# Mutating an antibody Fv against Peroxin-7

The target was Peroxin-7 from green plants (Viridiplantae), possibly a single domain of it: MTIQAHAYEVLTADWCKYNDCLVATGSVDKSIKVWDLRRPDKEVLVLYGHGYAVRKVVFSPHAETILASCSYDMTVRLWDIAAPEDSQLRVWDHHTEFAVGLDFSSLSEGMLASTGWDEMTYFWNQRENAR

The starting Fv, numbered sequentially along each chain, was: VH: EVKLLESGGGLVQPGGSQKLSCAASGFTADYSRISWVRQAPGKGLEWIGEIKPDSSSTNYTPSLKDKFIISRDNAKNTLYLQMSKVRSEDTALYYCARLTYQGLEYWGQGTTLTVSS VL: DIVMTQAAFSNPVTLGTSASISCRSSKSLLYNNGNNYLYWYLQKPGQSPQLLIYQASNRLSGVPDRFSSSGSGTDFTLRISRVEAEDVGVYYCAQRVTTTTTFGGGTKLEIK

Computed backbone of the complex, before any changes:
């Protein structure tokens, strides 16, 4: 199976941890798309908000509809795919250069880690401001 | 298995206050978008509002904005619908429902609020 | 504010034939990502609502393929082929192209 997910470079993909038919993709086109592999001919939603390339997307291991992303716009963002019209939940701007690494902790609910070209690694809970 | 259980209905006098509960099981309510929906006897469905994941932020039907307060107790995995100054038109079956990327996919059985004069 | 309009009753149908239920929105439900945020729910007598169709045309898992939905923008139609007795109930359309959900008034499916 192949999907032309974006018209520009596709930098990242991740599976939903609760539904093995849902995949998110992130691209140089600044968008995040979510795909249902049972109907792969059209994305089920698109998330706009990042100002530059989306470098990494990751689904939460603790919440079915929660997704995080990082971008060359130096931000990390938290999204709810259940409401595309009101999907962006949080923006963190602690990096001073490209934000390039991102993951959720599997064991500590809501804990995020991000890395950037500013040589910094941040750890914080998604409910709080990172610093 | 995802389940939602509403409670706290019953008889209330006009002008009174009431707090309805929605107990969630099989998922974490804090990370979910959950709506309250009511249905007056013999009438259709009316969406009241919802609470957003990972915050206390809420959305309401504009005409109902000042009447209802939706809140969440994460320790109890429970949502609430607080209403004040109730009137006879608030008599209804009250549902909570969990939103997924597909819509309001999971519904409780509802709890009935009756406002008698 | 978006108003969702449905007729209160469908034309009565004979078991095994087809039924159609119309829904009209006062504003377009086509979002900037190319999707129509229109949903169909069924409330069977004495039961909670159940979701049937999302984004105008997609059936939920477990919904029979005799249910189909079409339309875009402001006009949508739910079709039920080979109507069965268990299909009796009230069908609601709903929009979520905004930050709120709005239900239509519901259309009761009648079997003659």
């Amino acid at each position: 199976m192949t999907i032309q997910a974006h018209a520009y470079e596709v930098l990242t993909a991740d599976w939903c941890k609760y539904n093995d038919c849902l995949v998110a993709t992130g691209s140089v086109d600044k968008s995040i798309k979510v795909w249902d592999l049972r109907r792969p001919d059209k994305e089920v939603l698109v998330l706009y908000g990042h100002g530059y390339a989306v470098r990494k997307v990751v689904f939460s291991p603790h919440a079915e509809t929660i997704l995080a992303s990082c971008s060359y716009d130096m931000t990390v963002r938290l999204w709810d795919i259940a409401a595309p019209e009101d999907s962006q939940l949080r923006v963190w701007d602690h990096h001073t250069e490209f934000a390039v690494g991102l993951d959720f902790s599997s064991l500590s609910e809501g804990m995020l880690a991000s890395t950037g070209w500013d040589e910094m690694t941040y750890f914080w809970n998604q409910r709080e401001n990172a610093r | 298995e995802v389940k939602l259980l509403e409670s706290g209905g019953g008889l209330v006098q006009p002008g009174g206050s009431q707090k309805l509960s929605c107990a969630a099981s099989g998922f974490t309510a804090d990370y979910s978008r959950i709506s309250w929906v009511r249905q007056a006897p013999g009438k259709g469905l009316e969406w009241i509002g919802e609470i957003k994941p990972d915050s206390s932020s809420t959305n309401y039907t504009p005409s109902l904005k000042d009447k209802f307060i939706i809140s969440r107790d994460n320790a109890k995995n429970t949502l609430y619908l607080q209403m004040s100054k109730v009137r006879s038109e608030d008599t209804a079956l009250y549902y909570c429902a969990r939103l997924t990327y597909q819509g309001l996919e999971y519904w409780g059985q509802g709890t009935t609020l009756t406002v008698s004069s | 504010d978006i108003v969702m309009t449905q007729a209160a009753f469908s034309n009565p149908v004979t078991l095994g034939t087809s039924a159609s239920i119309s829904c009209r929105s006062s504003k377009s439900l086509l979002y900037n990502n190319g999707n129509n945020y229109l949903y169909w729910y069924l409330q069977k007598p004495g039961q909670s609502p159940q979701l049937l169709i999302y984004q105008a045309s997609n059936r939920l898992s477990g919904v029979p393929d005799r249910f189909s939905s079409s339309g875009s923008g402001t006009d949508f139609t739910l079709r039920i082929s080979r109507v069965e007795a268990e299909d009796v109930g009230v069908y609601y359309c709903a929009q979520r192209v905004t930050t709120t959900t709005t239900f239509g008034g519901g259309t009761k499916l009648e079997i003659k």

All structures and binding effects described here came from computational prediction, and none was measured.

## CDR-H1 and CDR-L2

The first mutant had tryptophan in place of VH Tyr31, a CDR-H1 residue that lay against the target's His62, Ala63, Glu109, Gln126 and Arg127 and hydrogen-bonded to Arg127. (Residues without a VH or VL label belong to the target.) In terms of predicted binding, this made the Fv superior to the start, and it became the current lead. The indole kept Gln126 and Arg127 but reached Ile66, Leu78 and Leu89. Covering that hydrophobic patch probably outweighed the lost hydrogen bonds, including one from the VH Asp54 backbone to Arg90.

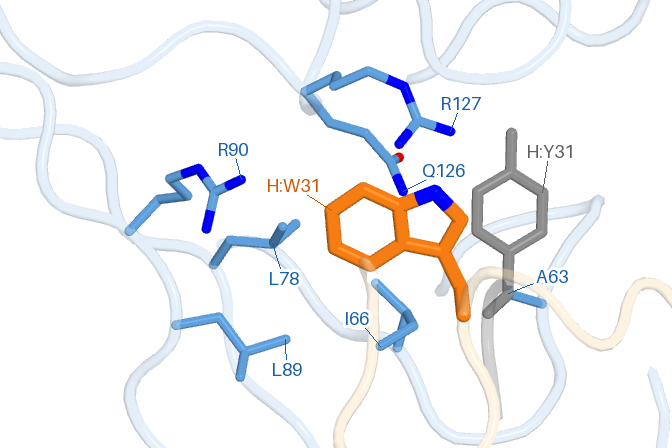
Tryptophan in place of VH Tyr31 near Ile66, Leu78, Leu89 and Arg127, with the old side chain gray, the new one orange and target residues blue. The close-ups each come from a single predicted structure, whose polar contacts are dashed; the text follows the consensus of the predictions, so the two can differ.

Next came methionine in place of framework VL Tyr54, which hydrogen-bonded to Asp36, and leucine in place of VL Gln55, which bonded to the Val44 backbone. Under these mutations, computed affinity hardly moved, so the lead stayed. The methionine found no steady partner, while the leucine rested on Val44. Either the hydrogen bonds were worth little or the new nonpolar contact compensated.

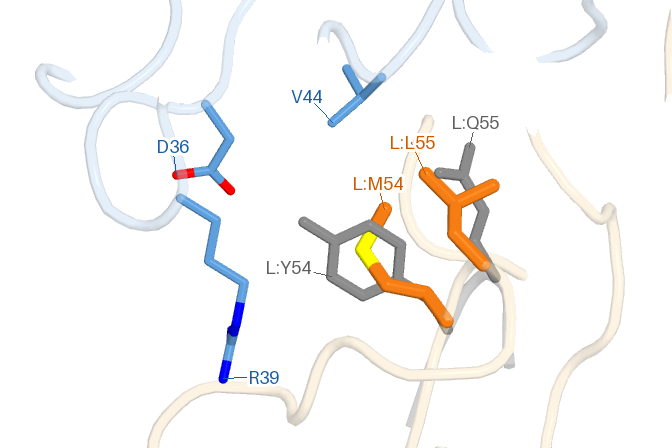
Methionine in place of VL Tyr54 and leucine in place of VL Gln55, with Asp36, Arg39 and Val44.

Tryptophan in place of VH Asp30 changed a residue that formed a salt bridge with Arg127. My read of the prediction was a probable loss in affinity, and the mutation was dropped. The new ring touched Arg127 and Ala130, while neighbouring VH Trp31 gained Ala63 and let go of Leu89. Extra bulk apparently could not replace the charge pair and may have disturbed the adjacent ring.

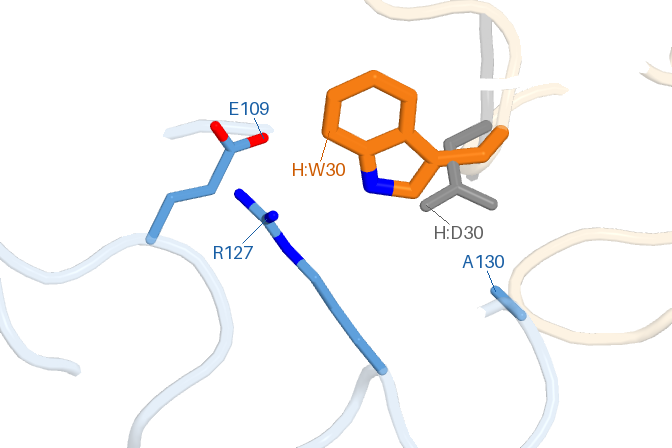
Tryptophan in place of VH Asp30, beside Glu109, Arg127 and Ala130.

## The VH loops and their VL partners

One mutant combined valine in place of VH Ala29, which had no steady contact, asparagine in place of VH Trp31 on the hydrophobic patch, and alanine in place of VL Arg96, which paired with Glu85. It showed greatly reduced predicted binding and was discarded. The asparagine touched Ala63 and hydrogen-bonded to Glu109, Arg127 and the His62 backbone, while the valine and alanine held nothing. Uncovering the patch was a plausible cause, although the Glu85 salt bridge disappeared too.

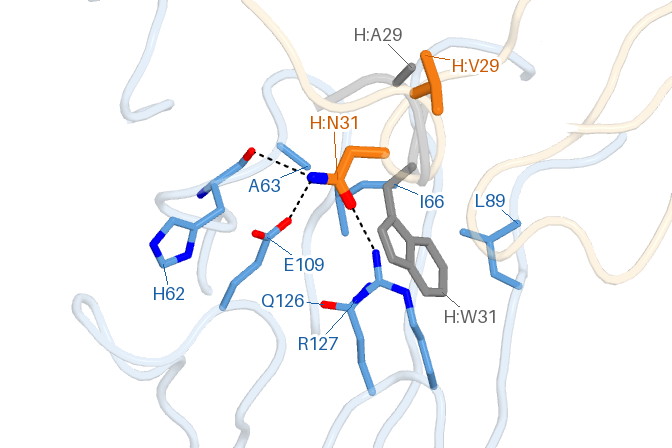
Asparagine in place of VH Trp31 and valine in place of VH Ala29, with His62, Ala63, Ile66, Leu89, Glu109 and Arg127.

Phenylalanine in place of VH Thr100, which grazed Glu64, Thr65 and Ala82 from CDR-H3, came with aspartate in place of VL Asn58, which hydrogen-bonded to Arg39. Modelled recognition of the target was poorer than in the current lead, so neither was kept. The aspartate formed a salt bridge with Arg39, and the phenylalanine met Leu22, Glu64 and Thr65. However, VH Tyr101 lost Ile81, suggesting that the added ring crowded its neighbour.

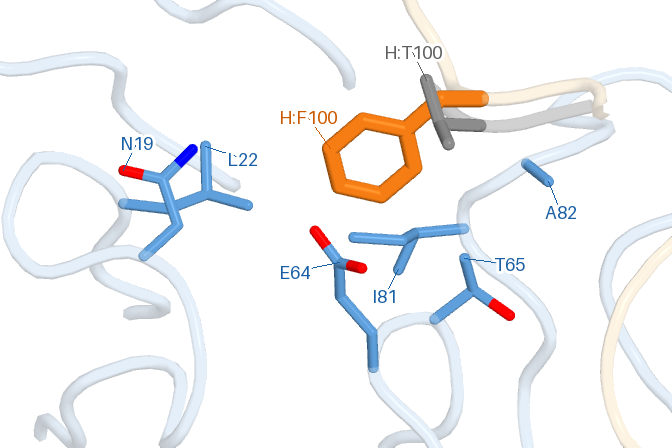
Phenylalanine in place of VH Thr100, among Leu22, Glu64, Thr65, Ile81 and Ala82.

Another mutant put glutamate in place of VH Trp31, glutamine in place of VH Tyr101 and tyrosine in place of VL Ser61. Besides the tryptophan's patch, this involved the hold of VH Tyr101 on Leu22, Val44 and Ile81, its hydrogen bonds to Asp36 and Arg38, and the serine's faint contact with Arg38. Incorporating these mutations was predicted to reduce affinity sharply, and they were dropped. The glutamate reached only Ala63, the glutamine skimmed the surface, and the new tyrosine had no steady partner. Stripping aromatic cover from both hydrophobic sites likely hurt, though the individual costs were not separated.

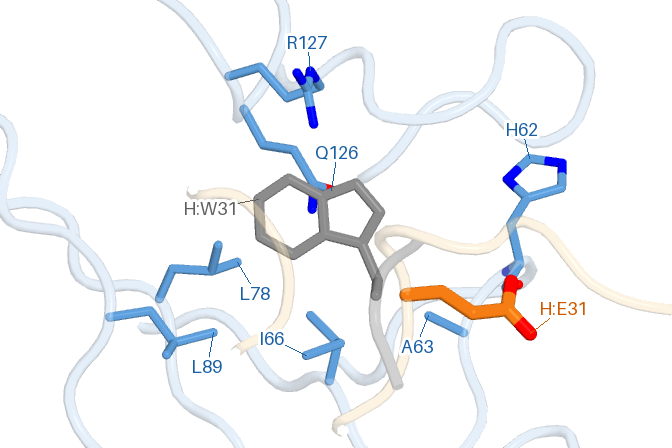
Glutamate in place of VH Trp31, with Ala63, Ile66, Leu78 and Leu89.

Aspartate in place of VL Asn58, beside Arg39, returned with alanine in place of VL Val97, which only brushed Glu85. For predicted binding, this left the Fv on par with the current lead, which was retained. The salt bridge to Arg39 formed again, VL Gln55 also bonded to that arginine, and the alanine stayed marginal. The charge pair seemed to add little, which made VH Phe100 the likelier cause of the earlier loss.

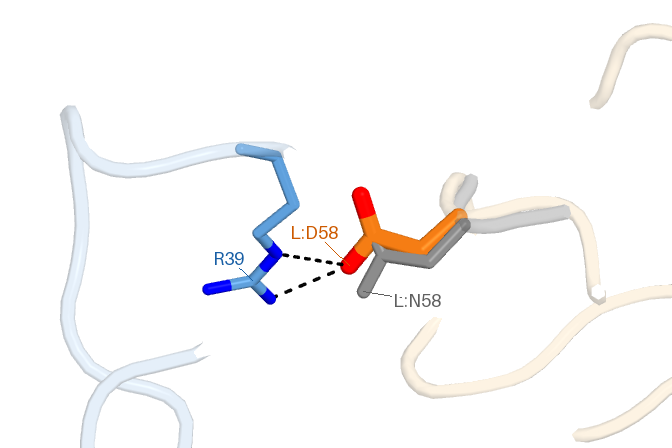
Aspartate in place of VL Asn58, next to Arg39.

## Charged and aromatic contacts in VH

Glutamate in place of VH Asp30 was paired with arginine in place of VH Asp54 in CDR-H2. Both aspartates formed salt bridges with Arg127, and VH Asp54 also paired with Arg90. Under these mutations, computed affinity moved downward, and the lead was unchanged. The glutamate kept Arg127 but approached Glu109, while the arginine bonded to the Gln126 backbone but sat near Arg90. VH Trp31 also lost Leu78 and Leu89. Charge repulsion and poorer coverage of the patch could both have contributed.

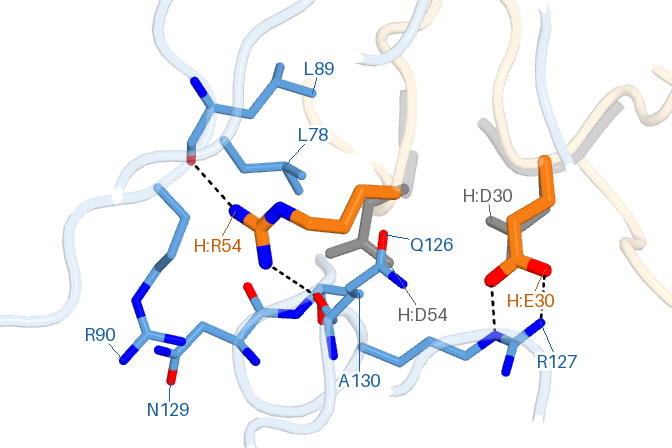
Arginine in place of VH Asp54 and glutamate in place of VH Asp30, with Leu78, Leu89, Arg90, Gln126 and Arg127.

Phenylalanine in place of VH Tyr101 removed just the hydroxyl from the residue that bonded to Asp36 and Arg38. I read the prediction as a probable drop in affinity, and the tyrosine stayed. The ring still met Leu22, Val44 and Ile81 and added Leu45, but the hydrogen bonds were gone. This site apparently suited a ring with a polar tip, able to serve the charged residues at its edge.

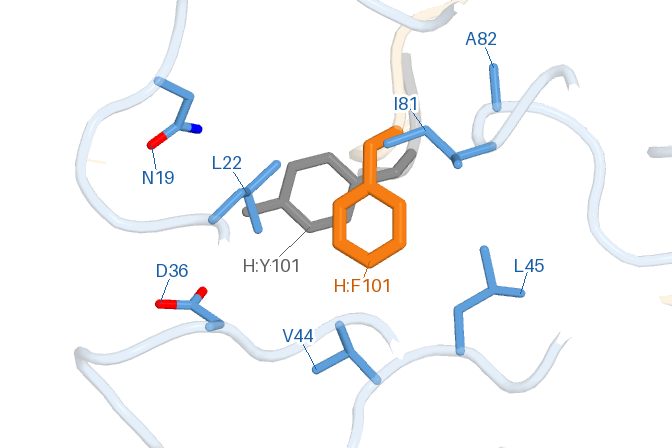
Phenylalanine in place of VH Tyr101, among Leu22, Asp36, Val44, Leu45 and Ile81.

Valine in place of VH Thr28, which lightly touched His62 and Glu109, came with methionine in place of VH Arg33. That arginine formed salt bridges with Asp80 and Asp86, bonded to the Asp86 backbone and lay against Ala83. The mutant showed far weaker predicted binding and was discarded. No reliable bound arrangement emerged, so there were no new contacts to interpret. I suspected the arginine, since methionine could not balance those acids, but it was never changed alone.

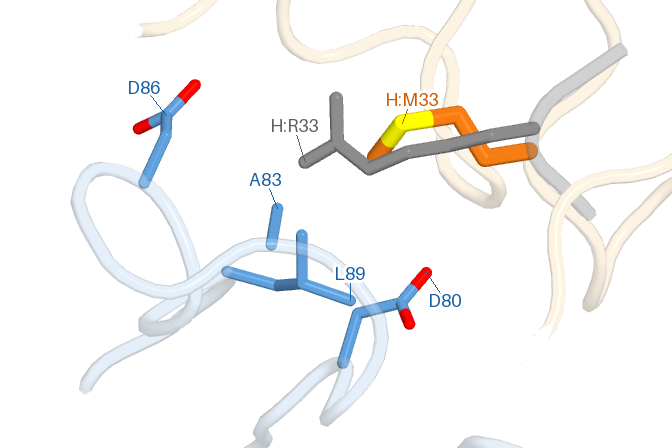
Methionine in place of VH Arg33, with Asp80, Ala83, Asp86 and Leu89.

Glutamine in place of VH Arg98, the CDR-H3 partner of Glu64, was combined with glycine in place of VL Ser61, at the fringe of Arg38. Predicted recognition was poorer than in the current lead, and neither was carried forward. The glutamine made no steady contact, while the glycine grazed Arg38 much as the serine had. The missing salt bridge was the simplest explanation.

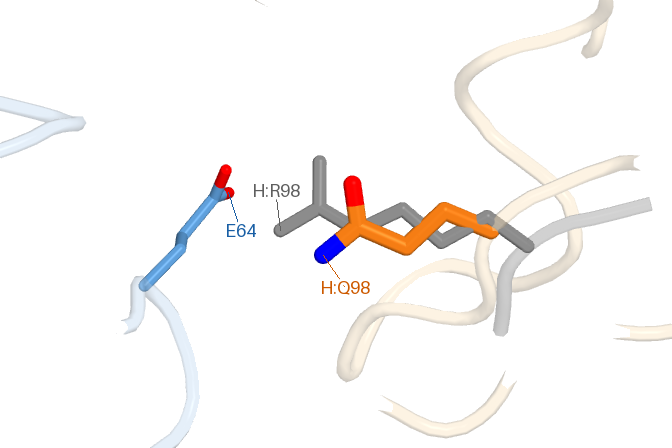
Glutamine in place of VH Arg98, near Glu64.

## The VL side

In CDR-L1, histidine in place of VL Tyr31, which leaned on Glu85, came with aspartate in place of VL Asn33, which just reached Lys42, Leu45 and Val46. Incorporating the pair was predicted to boost affinity, and this mutant became the current lead. The histidine hydrogen-bonded to Glu85, and the aspartate settled against Val46 and bonded to its backbone. VL Ser61 also gained a bond to Arg38. Better-placed polar contacts probably helped, though neither mutation could be credited alone. VL Arg96 lost its salt bridge to Glu85, so that pairing looked dispensable here.

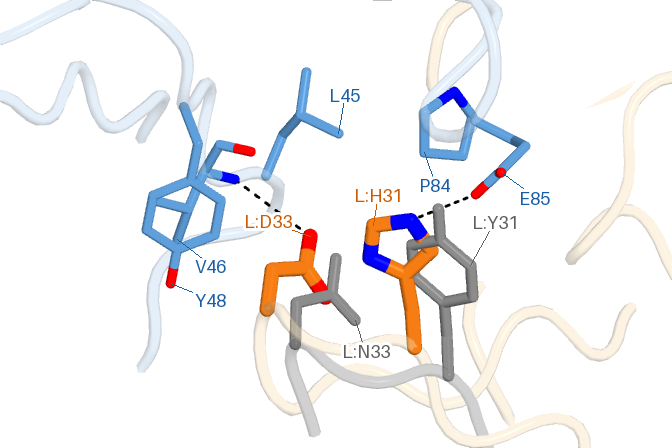
Aspartate in place of VL Asn33 and histidine in place of VL Tyr31, with Leu45, Val46, Tyr48 and Glu85.

Then came serine in place of VL Tyr54, the partner of Asp36, and valine in place of VL Thr98, at the edge of Glu85. In terms of expected binding, the mutant was level with the current lead and did not replace it. The serine had no steady contact and the valine remained peripheral. As with methionine earlier, losing this tyrosine's hydrogen bond appeared to cost little.

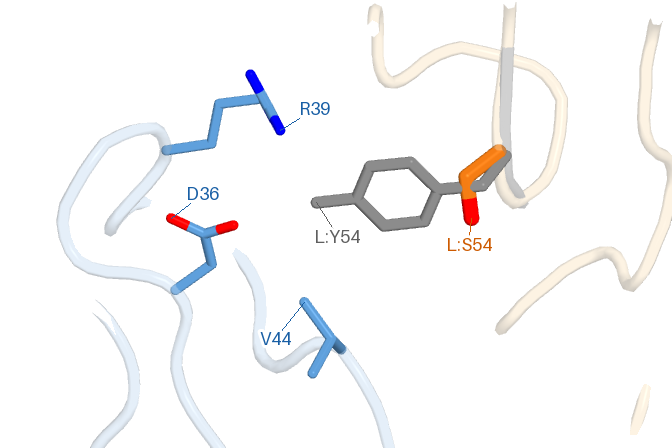
Serine in place of VL Tyr54, with Asp36, Arg39 and Val44.

## CDR-H2 and the surrounding loops

Phenylalanine in place of VH Asp54 changed a residue that, in the current lead, formed a salt bridge with Arg90. Computed affinity stayed about where it was, so the mutant was not kept. The ring covered Ile66, Leu78, Leu89, Gln126 and Arg127, and its backbone bonded to Arg90. Meanwhile, VH Trp31 left the hydrophobic patch for His62 and Ala63. The rings seemed to compete for the same surface, with one simply replacing the other.

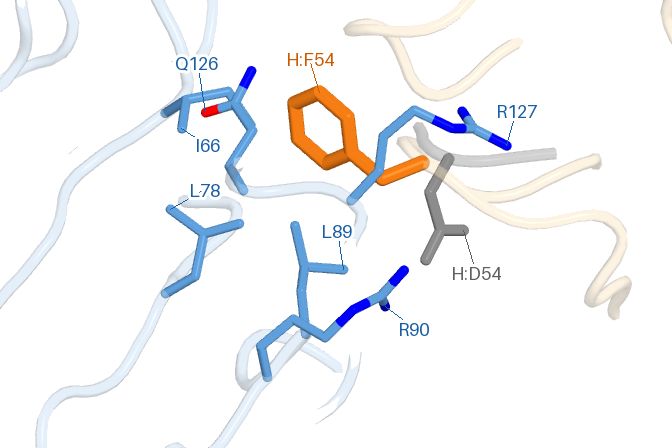
Phenylalanine in place of VH Asp54, with Ile66, Leu78, Leu89, Arg90 and Arg127.

Phenylalanine in place of VH Asp54 was tried again, with aspartate in place of VH Trp31, still on the patch in the lead, and asparagine in place of VH Ser56, which had no steady contact. My read of this prediction was a probable gain in affinity, and the mutant became the current lead. The phenylalanine took the patch, the aspartate touched Ala63, the asparagine held nothing, and VH Asn59 gained a hydrogen bond to Asp86.

Since the phenylalanine alone had made no real difference, the gain needed at least one companion mutation. A smaller residue at VH position 31 may have relieved crowding, and unlike the earlier polar replacements there, it came with another ring to cover the patch. The contacts did not fully explain the result, because like charges also drew close: VH Asp31 to Glu109, VH Glu50 to Asp86 and VH Arg72 to Arg127.

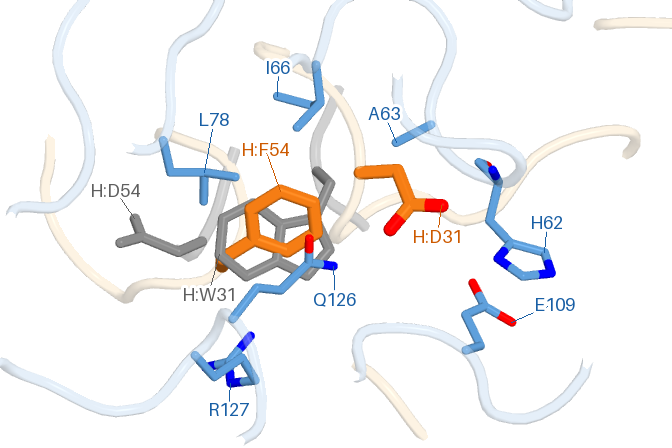
Aspartate in place of VH Trp31 and phenylalanine in place of VH Asp54, with Ala63, Ile66, Leu78, Glu109 and Arg127.

Alanine in place of VH Ser55, which skimmed Arg90 and Arg127, accompanied tyrosine in place of VL Asn35, which hydrogen-bonded to the backbone of Glu43 and Val44. This mutant showed much weaker predicted binding and was dropped. The alanine stayed marginal. The tyrosine lay against Lys42 and Glu43 and bonded to Glu43, but the Val44 bond vanished. VL Asn32 also lost Tyr48, and VL Asp33 and VL Gly34 lost their bonds to Val46 and Lys42. The bulky ring probably pried CDR-L1 off this stretch of the target.

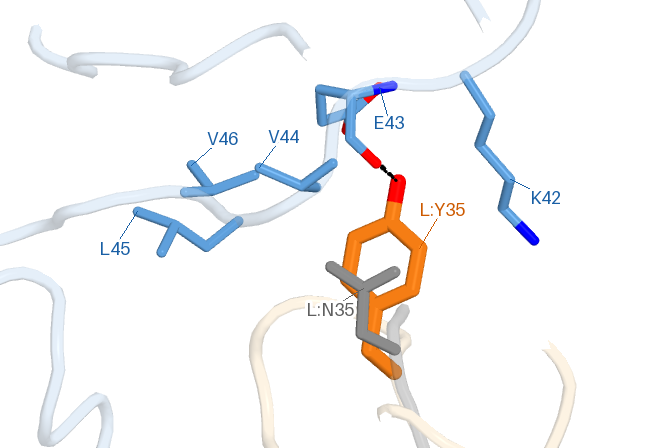
Tyrosine in place of VL Asn35, along Lys42, Glu43, Val44, Leu45 and Val46.

Arginine in place of VH Leu99 altered a CDR-H3 residue resting on Ala82. Modelled recognition was about equal to that of the current lead, which stayed. The arginine kept Ala82 without finding a charged partner, and VL Asn35 lost its bond to Val44. The aliphatic stem of arginine presumably did the leucine's job.

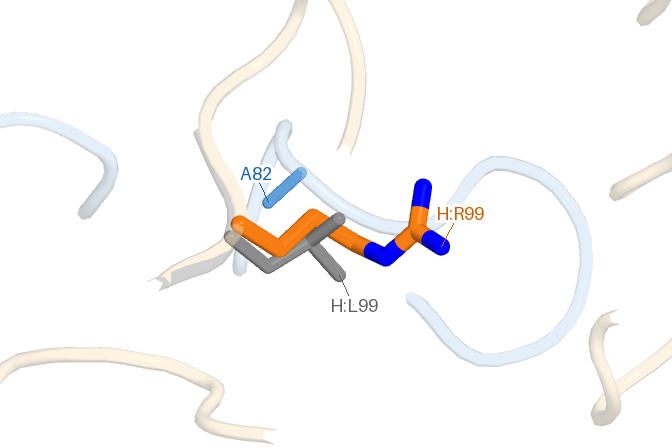
Arginine in place of VH Leu99, next to Ala82.

## The whole interface

The best design carried VH Asp31, VH Phe54, VH Asn56, VL His31 and VL Asp33. It was predicted to bind far better than the start, with a confidently modelled interface.

Its sequence was: VH: EVKLLESGGGLVQPGGSQKLSCAASGFTADDSRISWVRQAPGKGLEWIGEIKPFSNSTNYTPSLKDKFIISRDNAKNTLYLQMSKVRSEDTALYYCARLTYQGLEYWGQGTTLTVSS VL: DIVMTQAAFSNPVTLGTSASISCRSSKSLLHNDGNNYLYWYLQKPGQSPQLLIYQASNRLSGVPDRFSSSGSGTDFTLRISRVEAEDVGVYYCAQRVTTTTTFGGGTKLEIK

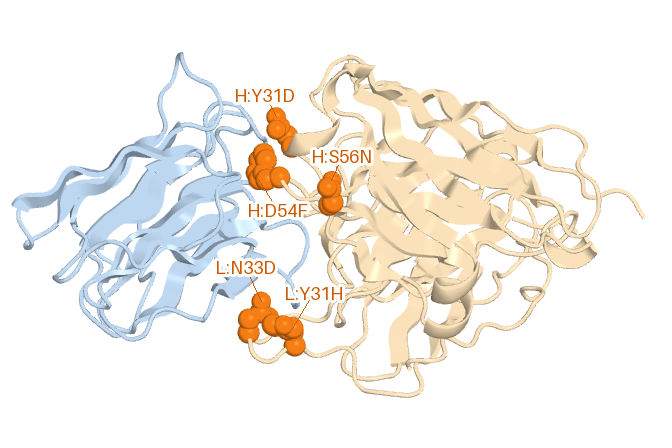
The final complex, with the target pale blue, the binder pale orange and side chains that differ from the start as orange spheres.

The predictions favored an aromatic ring on the Ile66, Leu78 and Leu89 patch, supplied by VH Trp31 or, in the best design, by VH Phe54 with a small residue at VH position 31. Supplying both rings added nothing. Over Leu22, Val44 and Ile81 they preferred tyrosine to phenylalanine at VH position 101, although its hydrogen bonds were absent from the final model.

They also favored keeping VH Arg33 against Asp80 and Asp86, VH Arg98 against Glu64, and VH Asp30 against Arg127, though the evidence for both arginines came from combined mutations. In CDR-L1, they favored compact polar residues bonding to Glu85 and to the backbone from Lys42 to Val46. VL positions 54, 55, 58, 97 and 98 and VH position 99 tolerated the substitutions tried.

The changes to avoid, going by these predictions, were uncovering either hydrophobic site, placing a positive charge beside Arg90, and adding large rings at VH position 30 or, probably, at VH position 100 and VL position 35, where they appeared to dislodge useful neighbours.